# Shaping a nanobody against an acyl carrier protein

The surface this nanobody covers on the *Paenibacillus* acyl carrier protein consists of helical stretches and a loop, where hydrophobic side chains lie among polar and charged ones. All structures and binding effects described here come from computation, not experiment.

Target sequence: MEITVESRMREIFKSYSVVMSEEELDTPLDELWGVDSITHVQILTTIAQEYNFKITDEDFLFSDLTTFNNIVVFVKQKSA

Starting nanobody: EVQLVESGGGLVQAGGSLRLSCVASGIDSGIFAYAWYRQPPGNERDWVATIILEKPEYADSVKGRFTVSRDNAKNTLYLQMNSLEPEDTATYYCWDIVNQIWGQGTLVTVSS

Predicted complex (target, then binder):
């Protein structure tokens, strides 16, 4: 059985008490209820651990890791 | 293994200054993301400050008096504490947000 990146990432976000409607998948994370700068870093780190890569300072600054959908694209690129 | 060691705590008179250090060791670091917390005697840990990359954030109670900074060459995080008040008395901890690792803490006592 294949688990999609999208479905697994929704589970990771949910573990941080972040649940998003379809309209919120393109909403900047800092505009979502319950997502501060610490939680943002923790979510990214958990995703990176799940998919066996590291997020660098440059990734954080330049890869636009600010919405659920942009993070999904990034994960698929790192996992390809 | 990642470890954090705080130092620089001690007894200081009100109005005084202290500089706390947090030295990180280990091999598994990603985004530069650290926080300072403090635990007053008999109370819970309270957030003091966060630094992610180059952007610091501060609790209102310390804003303007405390400054967090980093020294990449020494793998060290600093907390400069000025204009100390007796209410700042606490054990101060650094926290690695990425690795979710706490230091052992360093005690700051501010006397009037």
């Amino acid at each position: 059985m294949e688990i999609t990146v999208e479905s697994r990432m929704r589970e990771i976000f949910k573990s941080y008490s972040v649940v998003m409607s379809e309209e919120e998948l393109d909403t900047p994370l800092d505009e979502l209820w319950g997502v501060d700068s610490i939680t943002h870093v923790q979510i990214l780190t958990t995703i990176a651990q799940e998919y066996n890569f590291k997020i660098t300072d440059e990734d954080f600054l330049f890869s636009d890791l600010t919405t659920f959908n942009n993070i999904v694209v990034f994960v698929k690129q790192k996992s390809a | 293994e990642v470890q954090l060691v705080e130092s620089g705590g001690g007894l200081v008179q009100a109005g005084g200054s202290l500089r706390l250090s947090c030295v990180a060791s280990g091999i598994d670091s990603g985004i530069f993301a650290y926080a300072w917390y403090r635990q007053p005697p008999g109370n819970e840990r309270d957030w003091v400050a966060t630094i992610i990359l180059e952007k610091p954030e501060y609790a209102d109670s310390v804003k303007g008096r405390f400054t967090v900074s980093r020294d990449n060459a020494k793998n060290t995080l600093y907390l400069q504490m000025n204009s100390l008040e007796p209410e700042d008395t606490a054990t101060y901890y650094c926290w690695d947000i990425v690795n979710q690792i706490w230091g052992q803490g360093t005690l700051v006592t501010v006397s009037s």

Numbering runs sequentially along each chain, without an antibody scheme. Initially, the binder's CDR1 follows the target's loop at K54 and I55, CDR2 reaches from target S37 to F60 and L61, and CDR3 covers target I38 and V41. Each trial changes the parent, the best design so far.

## Trial 1: F32N + A33I

Carrying F32N + A33I, the binder is predicted to bind far worse than the parent. In the parent's CDR1, F32 hydrogen-bonds through its backbone to target D57, and A33 rests against target V41. The variant finds no reliable pose. Isoleucine may crowd the space that alanine fits, but the loss of the aromatic ring could also matter.

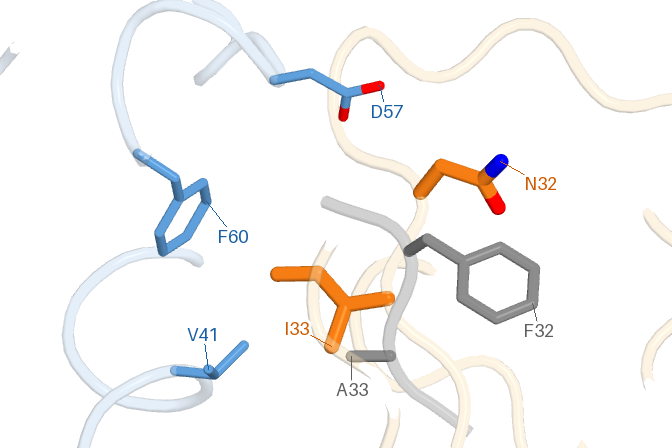
A33I + F32N near target V41, D57 and F60, with old side chains gray, new ones orange and target residues blue. These views use one predicted model apiece and draw its polar contacts as dashes; a bond that most other predictions lack is treated as absent in the text.

## Trial 2: I31A + I52L + I97L + V98L

Versus the parent, the I31A + I52L + I97L + V98L variant is probably the weaker binder. Shortening binder I31 gives up packing on target I55 and F60 and a backbone hydrogen bond to I55. Binder L52 loses target V41, while L97 and L98 gain contacts with target T45. The pose shifts, and the gains apparently do not cover the losses.

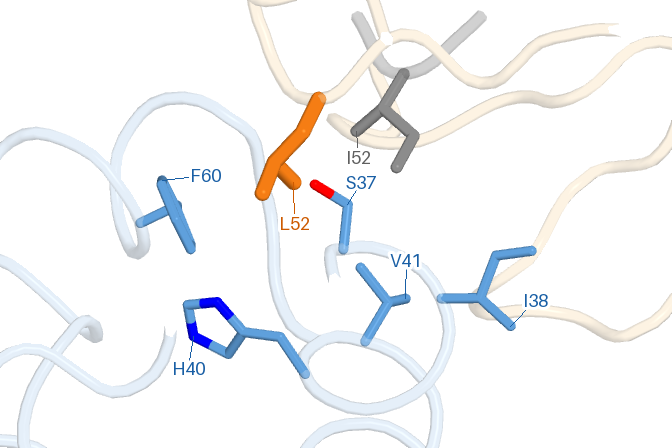
I52L beside target S37, V41 and F60.

## Trial 3: E57S + V98L

E57S + V98L on the target: probably a large impairment. Binder E57, in CDR2, hydrogen-bonds to target S37, whereas V98 only grazes target V41 and T45. The variant's placement is uncertain. Serine may be too short to reach S37, though its effect cannot be separated from the leucine's.

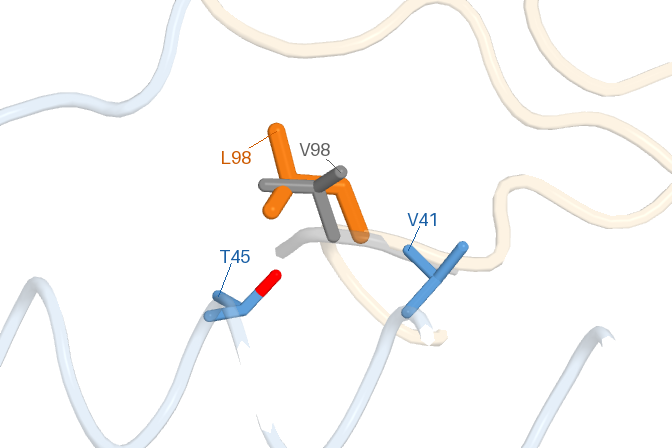
V98L beside target V41 and T45.

## Trial 4: T50L + W95Y

The T50L + W95Y change is predicted to help binding greatly. In CDR2, L50 packs against target I38, which threonine hardly reached. In CDR3, Y95 exchanges tryptophan's packing on I38 for a hydrogen bond to target Q42. Binder I97 also engages Q42, and V98 settles onto target T45. The pair plausibly divides the work, with a hydrocarbon covering the isoleucine and a hydroxyl meeting the amide. This variant becomes the parent.

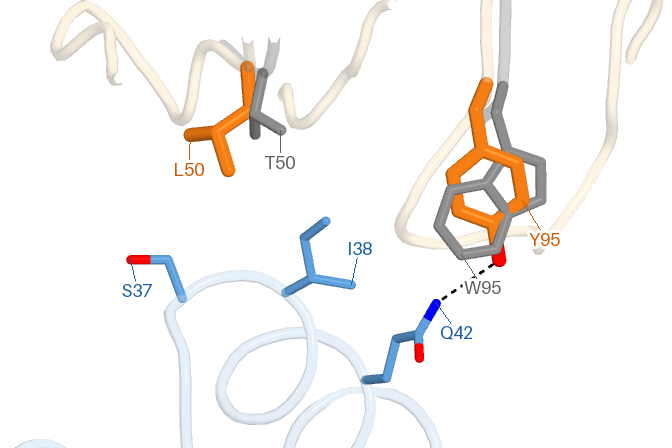
T50L + W95Y around target I38 and Q42.

## Trial 5: G30D + L53S

Taken together, G30D + L53S appear to favor binding in the prediction. Where glycine only brushed the target's loop, binder D30 lies against target K54 and T56 and makes a backbone hydrogen bond with D57. Binder S53 gives up leucine's contact with target F60 but keeps L61 and hydrogen-bonds to D57. The new polar contacts likely suit this charged edge, and both changes are carried forward.

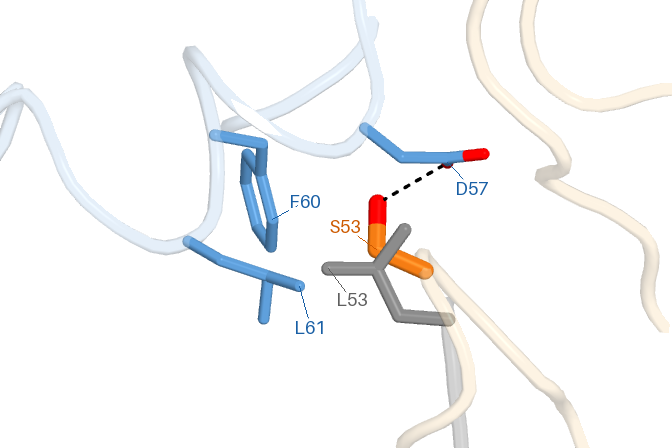
L53S beside target D57, F60 and L61.

## Trial 6: I31N + E57Q

Within the binder, I31N + E57Q decreases predicted affinity for the target. Binder I31 lay against target I55, T56, D57 and F60, but asparagine holds no stable contact, and binder D28 and D30 lose contacts with the loop too. Binder Q57 preserves the hydrogen bond to target S37, so the polar replacement at 31 is the likelier cause.

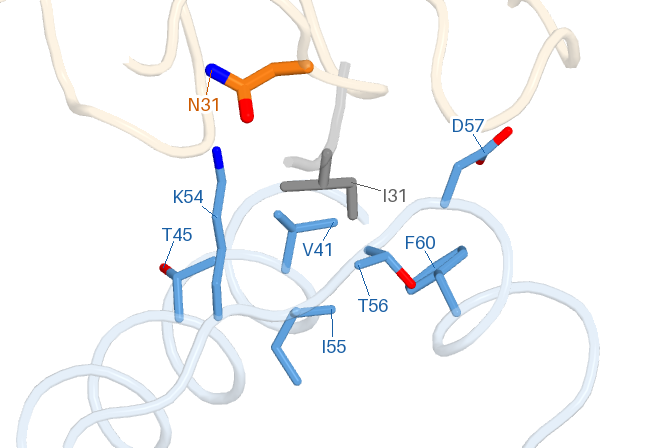
I31N beside target I55, T56, D57 and F60.

## Trial 7: F32Y + A33V + I52S + S53R

Carrying F32Y + A33V + I52S + S53R, the binder is expected to bind far worse than the parent. No dependable pose emerges. Serine removes much of the side chain that bridged target S37, V41 and F60, while valine and arginine add bulk near target V41 and D57, respectively. Any of these could contribute.

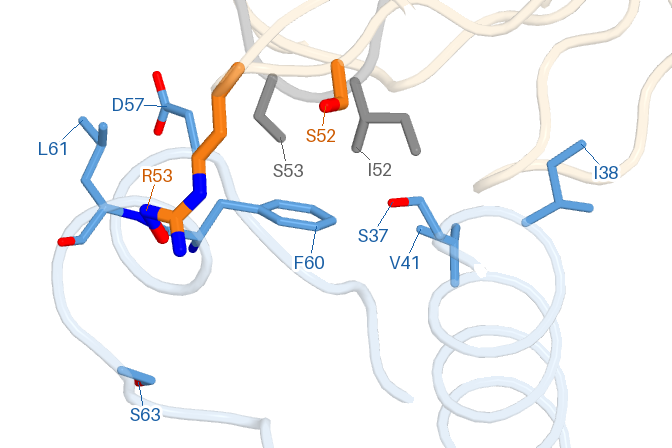
S53R + I52S near target S37, V41, D57, F60 and L61.

## Trial 8: I52V + I97E

Versus the parent, the I52V + I97E variant is probably much the weaker binder. Binder V52 keeps target V41 and F60 but loses S37. Binder I97 covered target I38, V41 and Q42 and formed a backbone hydrogen bond with Q42, whereas glutamate only skims V41 and T45. A carboxylate is costly to bury and likely suits this largely nonpolar patch poorly.

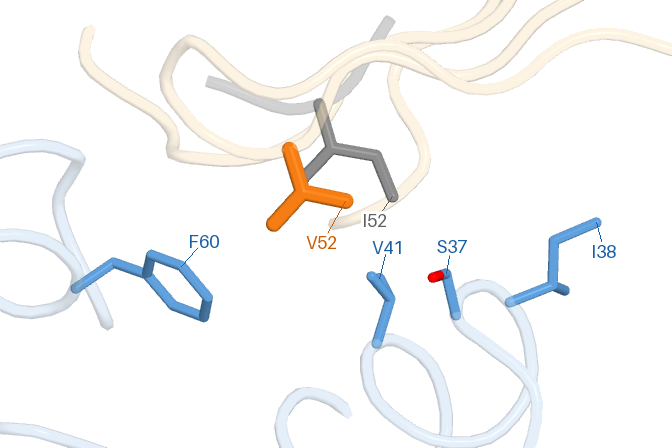
I52V beside target S37, V41 and F60.

## Trial 9: F32Y + I52A

F32Y + I52A on the target: probably a severe impairment. Binder Y32 retains the backbone hydrogen bond to target D57. Binder A52, however, keeps only target F60, leaving S37 and V41, and binder I31 slips off target I55 and T56. The contacts suggest that alanine underfills a central site and loosens its neighbors.

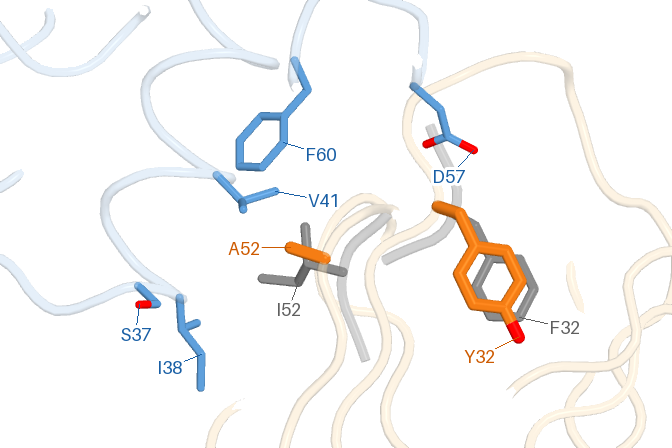
I52A + F32Y near target S37, V41, D57 and F60.

## Trial 10: S29A + A33D + Y95W + Q100D

The S29A + A33D + Y95W + Q100D change is predicted to hurt binding badly. The variant cannot be placed with confidence. In the parent, Y95 hydrogen-bonds to target Q42, and Q100 to target Y16. Both are replaced, and aspartate at 33 would put a charge near target V41. Binder S29 made little contact, but no single cause can be identified.

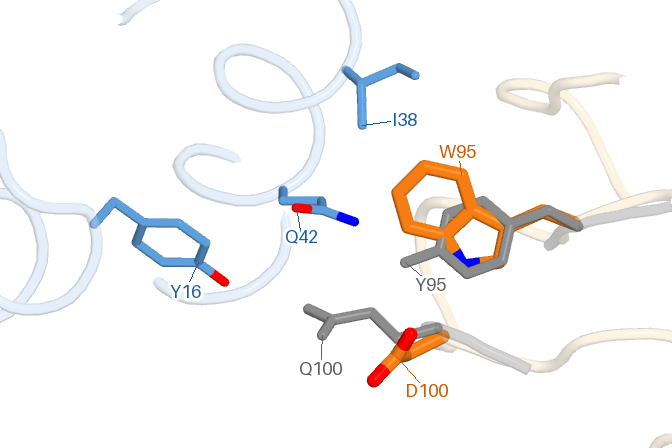
Q100D + Y95W near target Y16, I38 and Q42, with the variant laid onto the parent's pose.

## Trial 11: I31V + I52Y + I97V + V98P

As a group, I31V + I52Y + I97V + V98P appear strongly to disfavor binding in the prediction. Again the pose is unresolved. The valines shorten side chains that reached target I55 and I38, tyrosine adds a ring between target V41 and F60, and proline constrains CDR3 near target T45. Hydrophobic character alone seems insufficient without the matching shape.

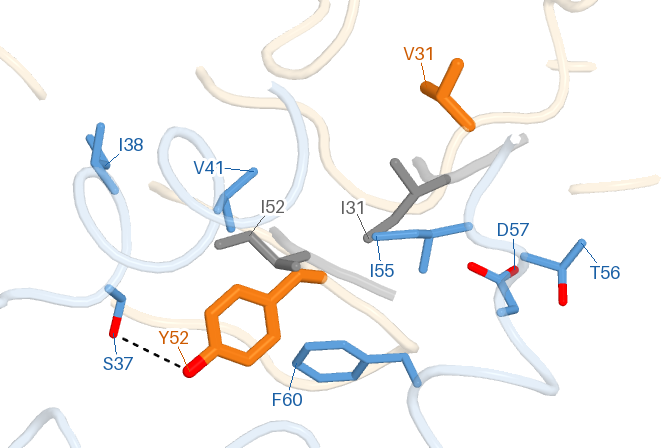
I52Y + I31V near target S37, V41, I55 and F60.

## Trial 12: F32K + I52F + S53R + E57T

Within the binder, F32K + I52F + S53R + E57T sharply decreases predicted affinity. All four parent residues touch the target, and the variant has no trustworthy pose. Two added positive charges near target D57 might look attractive, but any benefit may be outweighed by crowding at binder 52 and 53 or by shortening the partner of target S37.

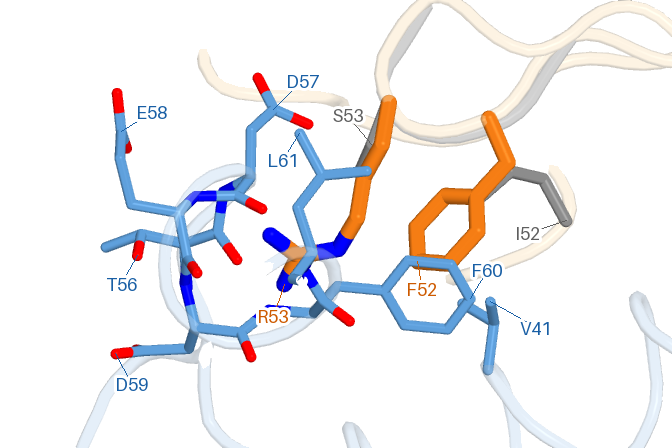
I52F + S53R near target V41, D57, F60 and L61, with the variant laid onto the parent's pose.

## Trial 13: D28V + E57F

Carrying D28V + E57F, the binder is predicted to bind far worse than the parent. Binder V28 loses the backbone hydrogen bond to target K54, and F57 merely brushes target S37, having no side-chain group to hydrogen-bond with it. Binder D30 gains a salt bridge to K54, but I31 loses packing. These outer sites seem to need polar partners.

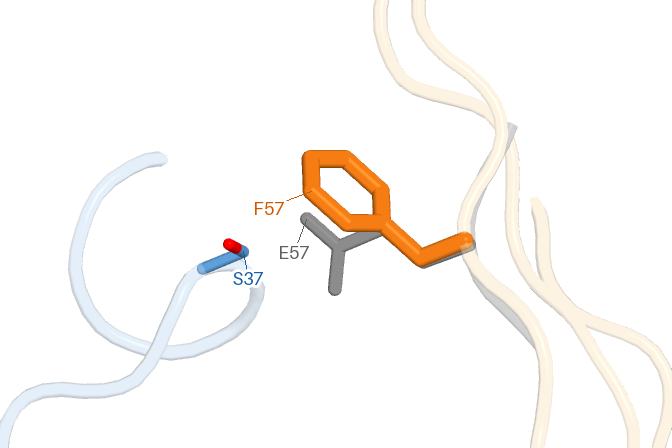
E57F beside target S37.

## Trial 14: S29N + I31L + S53A + E54L

Versus the parent, the S29N + I31L + S53A + E54L variant is probably the stronger binder. Binder L31 packs on target I55, T56 and F60 and restores the backbone hydrogen bond to I55. Binder A53 stays against target D57 and L61 without serine's hydrogen bond. Binder L54 reaches L61, where glutamate had no lasting contact, and N29 stays clear of the target. Better nonpolar fit may explain the gain, and all four changes enter the parent.

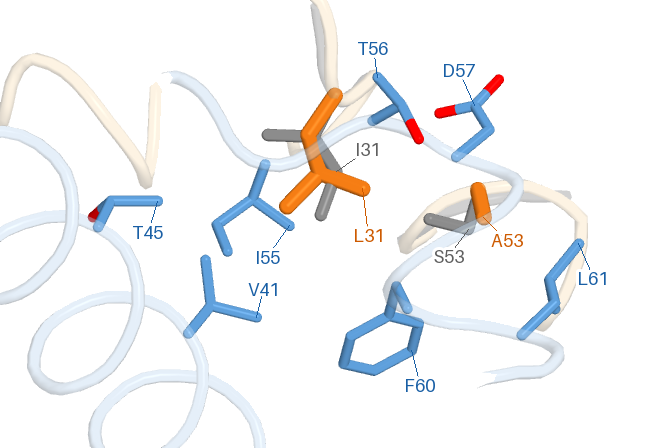
I31L + S53A near target I55, T56, D57, F60 and L61.

## Trial 15: F32Y + L54A

F32Y + L54A on the target: a probable wash. Binder Y32 keeps the backbone bond to target D57, A54 loses target L61, and L31 gains contact with D57. Unless the effects cancel, leucine at 54 contributes little and tyrosine at 32 is tolerated, which points toward I52A as the problem in trial 9. The parent is retained.

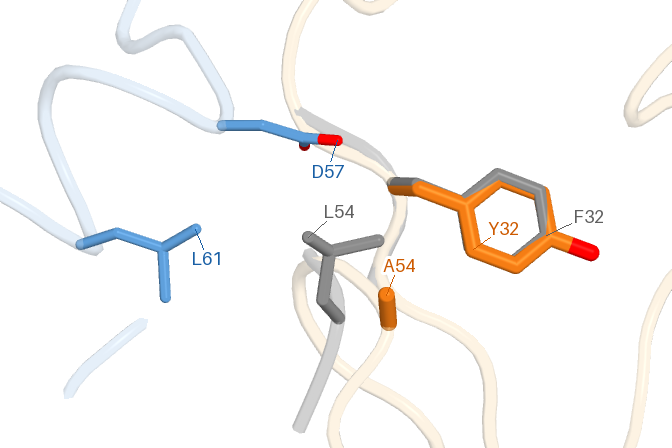
F32Y + L54A near target D57 and L61.

## Trial 16: I52K + A53R

The I52K + A53R change is predicted to hurt binding greatly. No convincing pose remains. Lysine would bring a charge to the place where isoleucine meets target V41 and F60, and arginine may be too large for the position against target D57 and L61.

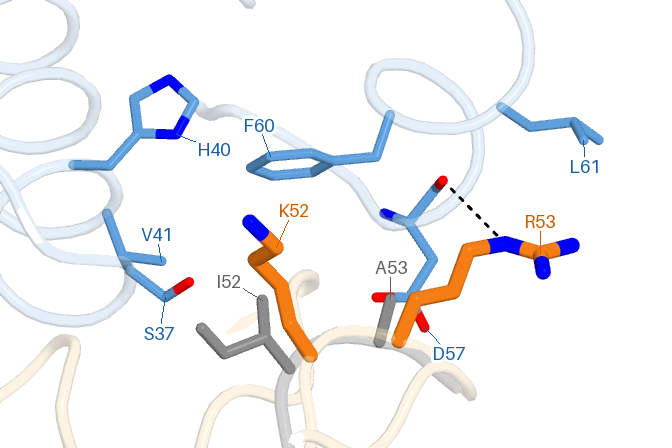
I52K + A53R near target S37, V41, D57, F60 and L61.

## What the target wants

The best design comes from trial 14 and includes the changes of trials 4 and 5, with S53 replaced by alanine. It has a confidently modelled interface and is predicted to bind far better than the start.

Final nanobody: EVQLVESGGGLVQAGGSLRLSCVASGIDNDLFAYAWYRQPPGNERDWVALIIALKPEYADSVKGRFTVSRDNAKNTLYLQMNSLEPEDTATYYCYDIVNQIWGQGTLVTVSS

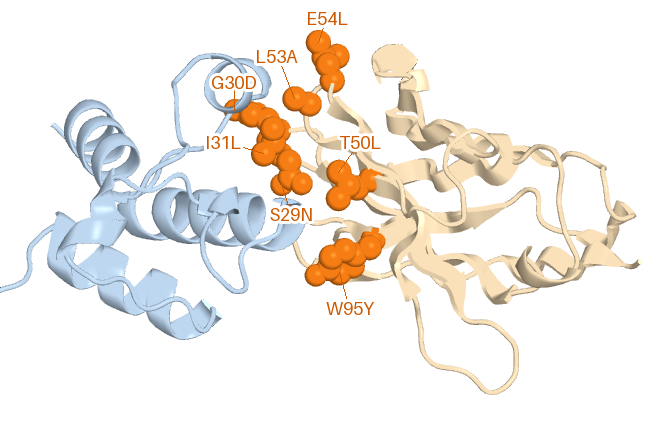
The final complex, with the target pale blue, the binder pale orange and side chains that differ from the start as orange spheres.

The predictions favor a closely fitted aliphatic center: binder L31 against target I55 and F60, I52 across target V41 and F60, and L50 and I97 over target I38. Every variant replacing I52 fares worse, although each carries other changes too.

Around this center they favor polar partners: binder D28 and D30 along the target's K54 loop, E57 at target S37, Y95 at target Q42 and Q100 at target Y16. Binder F32 supplies a backbone hydrogen bond to target D57 and appears to accept tyrosine. The framework also contributes, with binder Y37 on target I38 and R70 forming a salt bridge to target D57.

The predictions favor keeping alanine at binder 33 and a small residue at 53. They argue against arginine at 53, shortened or polar side chains at 31, charges at 52 or 97, and hydrophobic replacements at 28 and 57. Because all changes were made in groups, these preferences remain inferences.